# Tuning a minibinder against an SCP2 domain-containing protein

An arginine stands out on one helix of this target, an SCP2 domain-containing protein, offering both a positive charge and a long aliphatic stem. The site also includes hydrophobic helical surface, a loop and a strand edge.

Target sequence: MPDATTRFFEDLNRRGYEPLLVKTSGTIRFDLREGPRTSHWTVAIDRGRLRVSHEDQEADTVIGISPALFEELAAGRSHGIAAILRGDMTVSGDPRLVVQVERLFPGPPTSQGPRRHVQREAR

The starting minibinder has 68 residues and meets the site with an N-terminal loop and two helices.

Starting sequence: YKKVPFNLRTATILEGISYLKNILKAIKEDMKLYDEEEHSDFLAELAGSADAVKEAIKALQAQWAAEN

The two are predicted to dock like this:
Amino acid sequence: MPDATTRFFEDLNRRGYEPLLVKTSGTIRFDLREGPRTSHWTVAIDRGRLRVSHEDQEADTVIGISPALFEELAAGRSHGIAAILRGDMTVSGDPRLVVQVERLFPGPPTSQGPRRHVQREAR
Amino acid sequence: YKKVPFNLRTATILEGISYLKNILKAIKEDMKLYDEEEHSDFLAELAGSADAVKEAIKALQAQWAAEN
């Protein structure tokens, strides 16, 4: 059974499109660090169209994060900006993509924002 | 210009202020991409993030002043 991280990225790739990113193009790499090992997920965005690969590609923005924190973000229990402010992420590259990537993650269950729909289907 | 990883826990106070100002600018530019009438809830989320970043900048600036 794939872990929650693998399911998140595979689901993202299957959706293939995020309308809140229609004006966004760029490449974001997530480096998921667990002790001495790092796995890589790269998301290419082309005007909302998404392609995800499990590769260490050069990217416009690189986000370094623990697998546990990534799972909290994927579940909507934490937020990327808040994690940056706590010092729980490493970030390099284009800060616009750091902000825009939040559209791929769910908001809190009680959120009225456009991201509230990302995870409701899991019910 | 180099893509050196940044982390707020390990940055100097001045590096932290500079990075958070870049994030704040990016949030404000991001807000310009959306129509207030169509995306008001999303714009409110961005405004909340901007406020949190502004407060963090103020805290770092106060820390710098107290130490220098």

Nothing here comes from experiment: both the structures and the binding effects are computed predictions. All changes are in the binder, and each variant is built on and compared with the best design so far.

## 1. Lysine 2 to serine

Changing lysine 2 to serine makes the modelled interaction stronger. Lys2, in the N-terminal loop, has no stable partner, whereas Ser2 forms a backbone-to-backbone hydrogen bond with target Gly93. Binder Tyr1 also settles against target Gly93, Asp94 and Pro95. Since the new bond uses main-chain atoms, the smaller residue probably helps by letting the loop lie closer. Ser2 is carried forward.

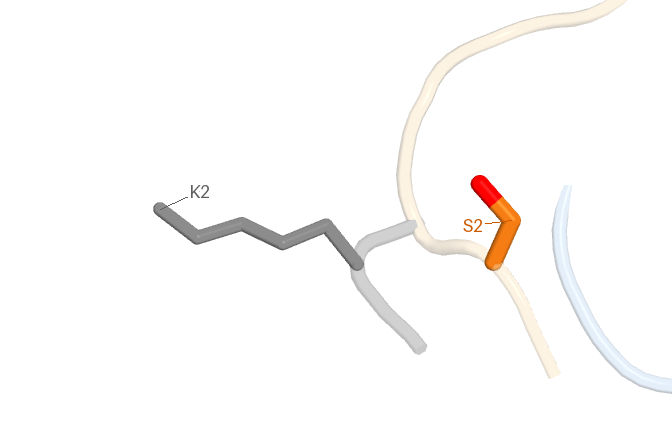
Lysine 2 to serine, with the old side chain gray and the new one orange; target residues, blue in close-ups, are too distant to appear here. The close-ups each come from a single predicted structure, whose polar contacts are dashed; the text counts only contacts that most of the models share.

## 2. Asparagine 7 to leucine

With asparagine 7 changed to leucine, computed binding goes down sharply. In the binder loop, Asn7 hydrogen-bonds to the backbone of target Gly87 and Met89. Leucine is similar in size but lacks the amide, and makes no lasting contact. The backbone bonds from binder Ser2 to target Gly93 and binder Phe6 to target Val91 also vanish, suggesting that Asn7 helps position the surrounding loop. Asn7 stays.

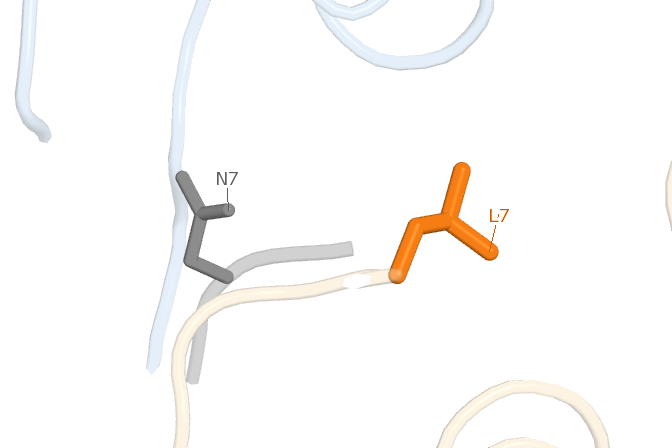
Asparagine 7 to leucine, with the old binder overlaid on the new pose and no target residue near enough to draw.

## 3. Aspartate 30 to serine

Aspartate 30 to serine is predicted to be tolerated, without a gain. On the first helix, Asp30 rests against target Val99 and forms a salt bridge with target Arg103. Ser30 replaces these with a hydrogen bond to Arg103, which may be adequate compensation, even though binder Val53 also leaves target Leu85. Asp30 is retained.

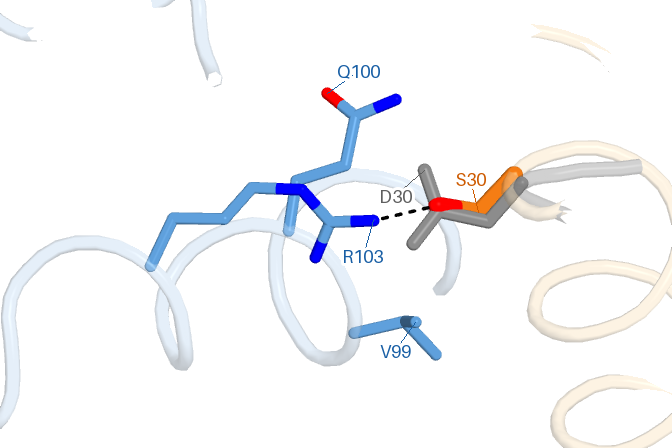
Aspartate 30 to serine, beside target Val99, Gln100 and Arg103.

## 4. Leucine 8 to methionine, phenylalanine 42 to valine

Changing leucine 8 to methionine and phenylalanine 42 to valine is predicted to be advantageous. In the loop, Leu8 touches target Leu85, while the longer, flexible Met8 also reaches Ile84. On the second helix, Phe42 lies against target Arg103, Pro114 and Arg115; the compact Val42 keeps Arg103 and trades the others for target Leu20.

Elsewhere, binder Asn7 gains contact with target Thr90 and binder Ala26 with target Pro95, while binder Tyr34 loses target Arg103 and binder Val53 loses target Leu85. This variant alone cannot show which change matters. Both are carried forward.

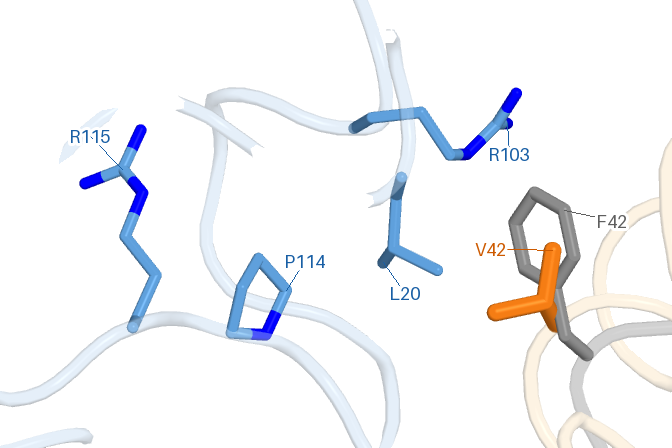
Phenylalanine 42 to valine, among target Leu20, Arg103, Pro114 and Arg115.

## 5. Lysine 3 to tyrosine, methionine 8 to phenylalanine

When lysine 3 to tyrosine is paired with methionine 8 to phenylalanine, the modelled interaction gets weaker. Either residue at loop position 3 only grazes target Ser92, and Phe8 meets target Ile84 and Leu85 as Met8 does. However, binder Asn7 stops resting on target Gly87. A rigid ring next door might disturb it, but the two changes cannot be separated. Neither is kept.

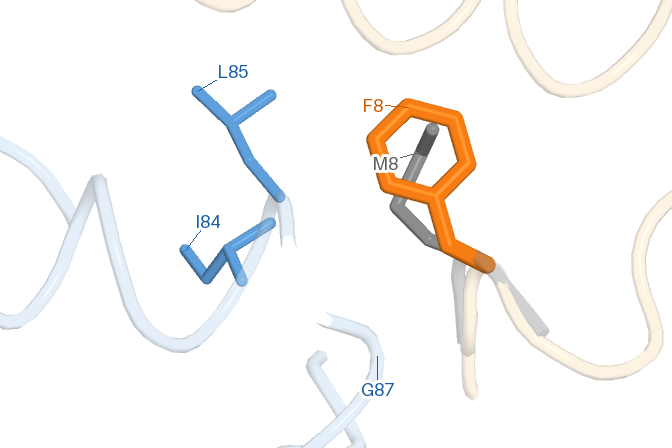
Methionine 8 to phenylalanine, with target Ile84, Leu85 and Gly87.

## 6. Methionine 8 to leucine

Returning methionine 8 to leucine leaves computed binding about level. Leu8 keeps target Leu85 but gives up Ile84, and the contacts of binder Asn7 with target Thr90 and binder Ala26 with target Pro95 disappear. Methionine's extra reach thus seems to matter little, which points to Val42 as the main source of the gain in variant 4. The best design so far keeps Met8.

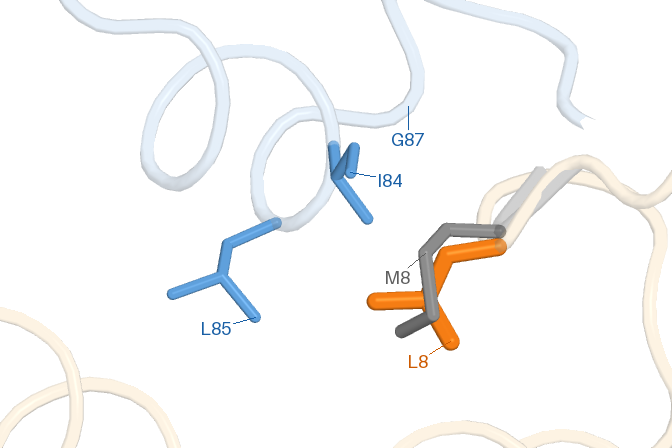
Methionine 8 to leucine, next to target Ile84, Leu85 and Gly87.

## 7. Serine 18 to glutamate, serine 40 to alanine

Together, serine 18 to glutamate and serine 40 to alanine are predicted to be damaging. These positions, on the first and second helices respectively, have no persistent contact with the target before or after. The contacts do not explain the loss, and both serines stay.

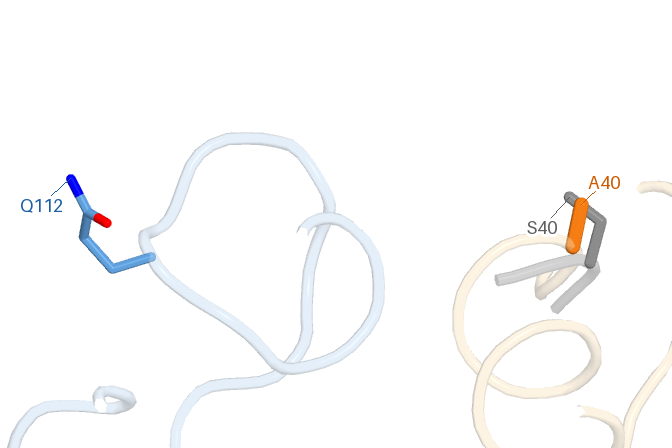
Serine 40 to alanine, shown with target Gln112.

## 8. Asparagine 7 to glutamine

Changing asparagine 7 to glutamine makes the modelled interaction much weaker. Gln7 loses the hydrogen bonds to the backbone of target Gly87 and Met89, along with the packing against Gly87 and Thr90. The binder shifts, and its Tyr1 leaves target Gly93, Asp94 and Pro95. Glutamine carries the same amide one methylene farther out, so the site appears to need the length of asparagine as well as its polarity. The change is dropped.

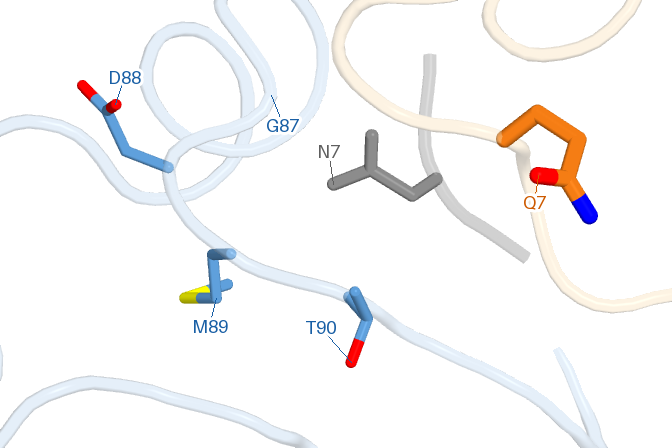
Asparagine 7 to glutamine, with target Gly87, Asp88, Met89 and Thr90.

## 9. Tyrosine 34 to methionine

Computed binding hardly moves on changing tyrosine 34 to methionine. From the loop between the helices, Tyr34 leans on target Leu20 and hydrogen-bonds to its backbone, whereas Met34 only brushes it. Those interactions evidently add little in this setting, but with nothing gained, Tyr34 remains.

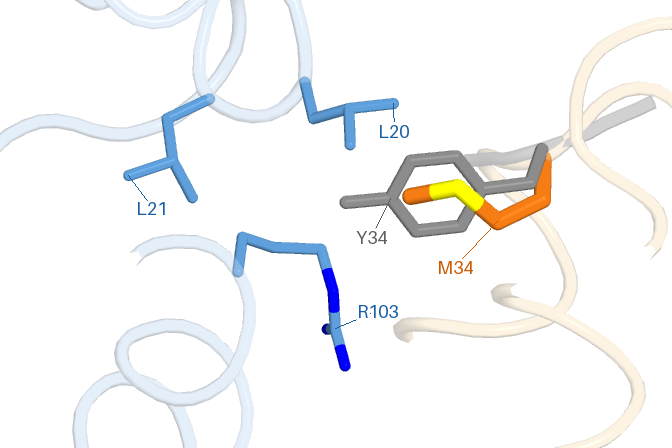
Tyrosine 34 to methionine, near target Leu20, Leu21 and Arg103.

## 10. Serine 2 to glutamine, leucine 20 to tryptophan

Serine 2 to glutamine with leucine 20 to tryptophan is predicted to be neutral. Gln2 loses the backbone bond to target Gly93. On the first helix, binder Leu20 touches target Leu85, and the larger Trp20 covers Ile84 too. Binder Phe6 gains target Ile84 and binder Tyr34 hydrogen-bonds to target Arg103, while binder Asn7 loses target Thr90. Gains and losses may cancel, and neither change is adopted.

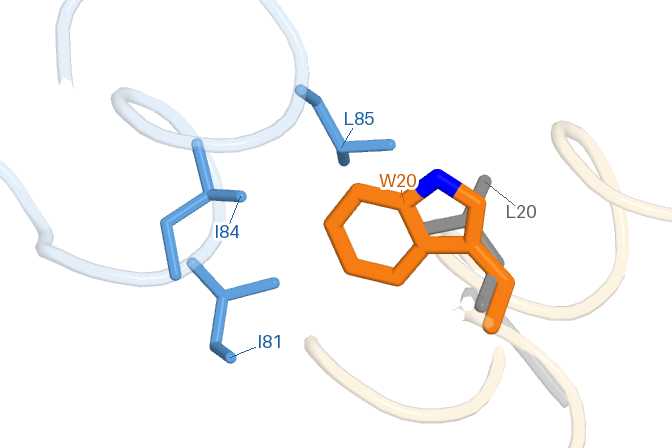
Binder leucine 20 to tryptophan, with target Ile81, Ile84 and Leu85.

## 11. Tyrosine 1 to histidine, aspartate 30 to leucine

After changing tyrosine 1 to histidine and aspartate 30 to leucine, the modelled interaction is about as strong as before. His1 keeps tyrosine's contacts with target Gly93, Asp94 and Pro95. Leu30 cannot form the salt bridge to target Arg103, but lies against Arg96 and Gln100 as well as Val99.

Binder Asn7 loses its hydrogen bonds to the target backbone, so losing them is not always costly. New contacts may compensate: binder Pro5 meets target Ser92, binder Phe6 meets target Ile84, and the backbone of binder Leu33 bonds to target Lys23. Neither change is kept.

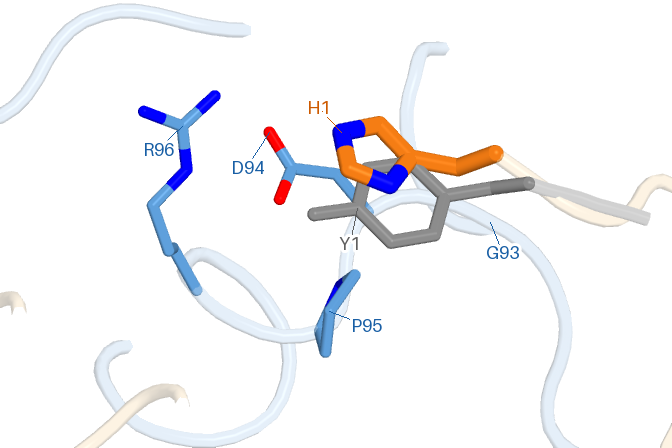
Tyrosine 1 to histidine, beside target Gly93, Asp94, Pro95 and Arg96.

## 12. Tyrosine 1 to phenylalanine, alanine 52 to serine

Tyrosine 1 to phenylalanine plus alanine 52 to serine leaves computed binding essentially unchanged. Phe1 covers the same target stretch, Gly93 to Pro95, suggesting that the hydroxyl is dispensable. On the second helix, Ser52 only skims target Leu85, as Ala52 does. The best design so far stands.

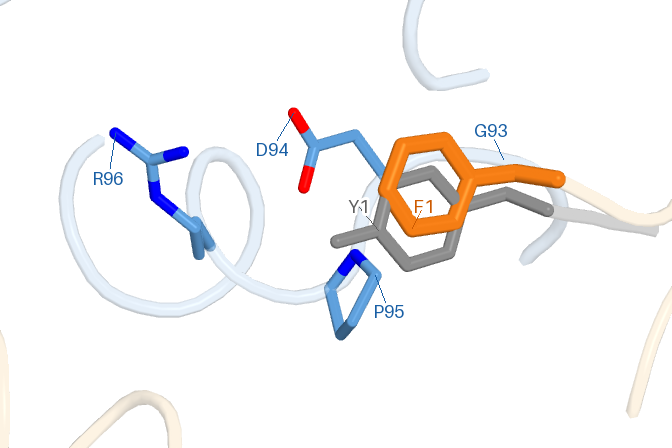
Tyrosine 1 to phenylalanine, with target Gly93, Asp94, Pro95 and Arg96.

## 13. Aspartate 41 to threonine

Aspartate 41 to threonine is predicted to be tolerated but no better. Asp41, on the second helix, touches target Gln112, while Thr41 finds no regular partner. Binder Glu45 also loses both its hydrogen bond to target His79 and its proximity to the like-charged target Glu102, effects that may offset each other. Asp41 stays.

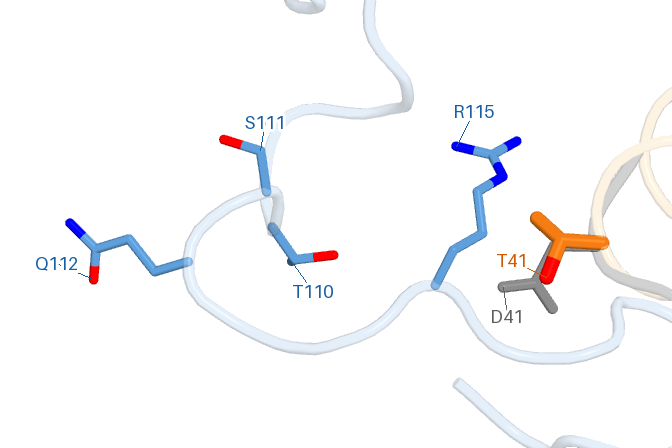
Aspartate 41 to threonine, near target Thr110, Ser111, Gln112 and Arg115.

## 14. Aspartate 41 to asparagine, glutamate 45 to lysine

With aspartate 41 changed to asparagine and glutamate 45 to lysine, the modelled interaction holds steady. Asn41 lets go of target Gln112. Lys45 removes the likely repulsion from target Glu102, but loses the bond to His79 and makes only glancing contact with Pro106. This edge of the interface seems fairly indifferent to charge, and neither change is retained.

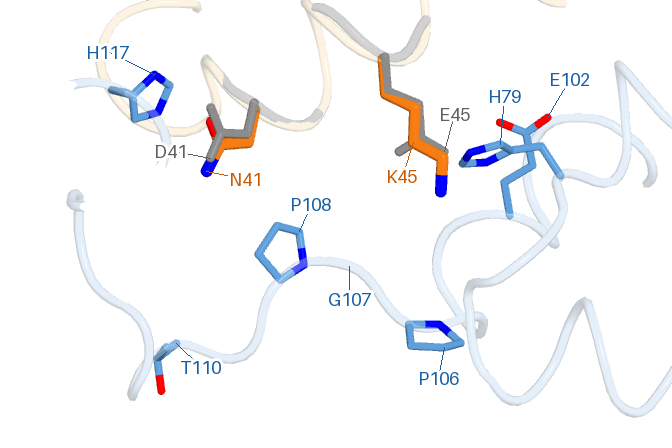
Glutamate 45 to lysine and aspartate 41 to asparagine, with target residues including His79, Glu102 and Pro106.

## 15. Aspartate 30 to glutamate, alanine 52 to isoleucine

Combining aspartate 30 to glutamate with alanine 52 to isoleucine makes little difference to computed binding. Glu30 keeps target Val99 and the Arg103 salt bridge and adds Gln100. Ile52 packs against target Ile81 and Leu85, where alanine scarcely reaches Leu85. Binder Ala56 also meets target Leu85, and binder Glu45 trades target His79 for a salt bridge with Arg103.

Against that, binder Asn7 loses target Thr90 and binder Ala26 loses target Pro95. Added packing need not bring a net predicted benefit, and both changes are set aside.

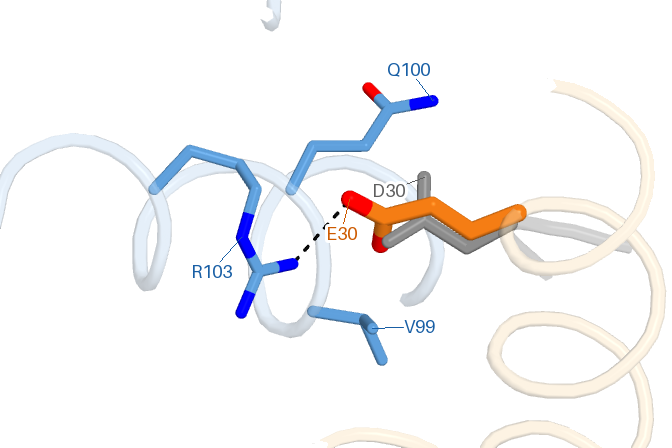
Aspartate 30 to glutamate, with target Val99, Gln100 and Arg103.

## 16. Leucine 33 to asparagine

Changing leucine 33 to asparagine is predicted to be neutral. At the end of the first helix, either residue rests against target Lys23, so this contact apparently does not require a hydrophobic side chain. Leu33 stays.

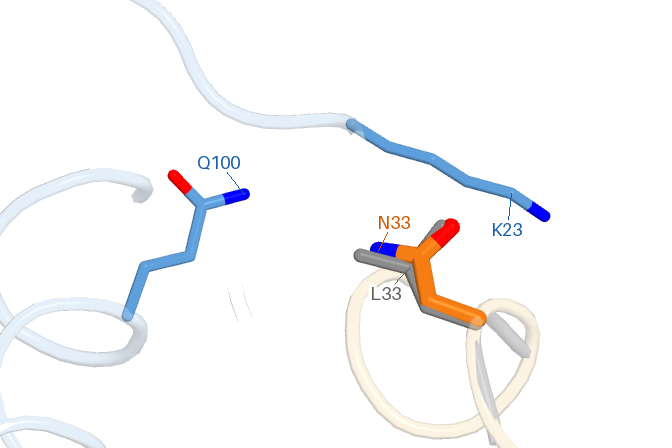
Leucine 33 to asparagine, beside target Lys23 and Gln100.

## What the target wants

The best design overall is variant 4, which carries Ser2, Met8 and Val42. Its modelled interaction is much stronger than that of the start, and its interface is predicted with confidence.

Final sequence: YSKVPFNMRTATILEGISYLKNILKAIKEDMKLYDEEEHSDVLAELAGSADAVKEAIKALQAQWAAEN

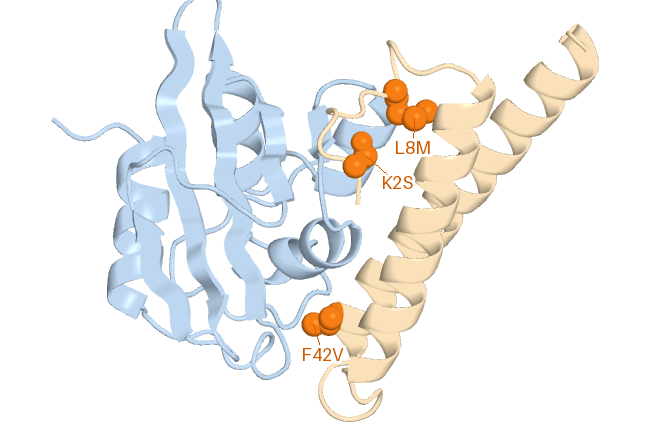
The final complex, with the target pale blue, the binder pale orange and the side chains that differ from the start as orange spheres.

The predictions favor a binder loop that follows the target backbone from Gly87 to Gly93. Asparagine at binder position 7 is the clearest preference, with neither leucine nor glutamine able to replace it. Serine beats lysine at position 2, position 1 accepts several aromatic rings, and position 8 takes methionine or leucine against target Leu85. Binder Phe6 pairs with the backbone of target Val91 and binder Arg9 forms a salt bridge with target Asp88, though neither is varied here.

On the helices, binder Ile23 and Ile27, also untested, cover target Pro95, Val98 and Val99. Valine appears preferable to phenylalanine at binder position 42, against target Leu20 and Arg103. Binder positions 30, 33, 34, 41, 45 and 52 look permissive, and a salt bridge to target Arg103 seems optional. Above all, the predictions advise against replacing binder Asn7; they also disfavor combining Tyr3 with Phe8, or Glu18 with Ala40.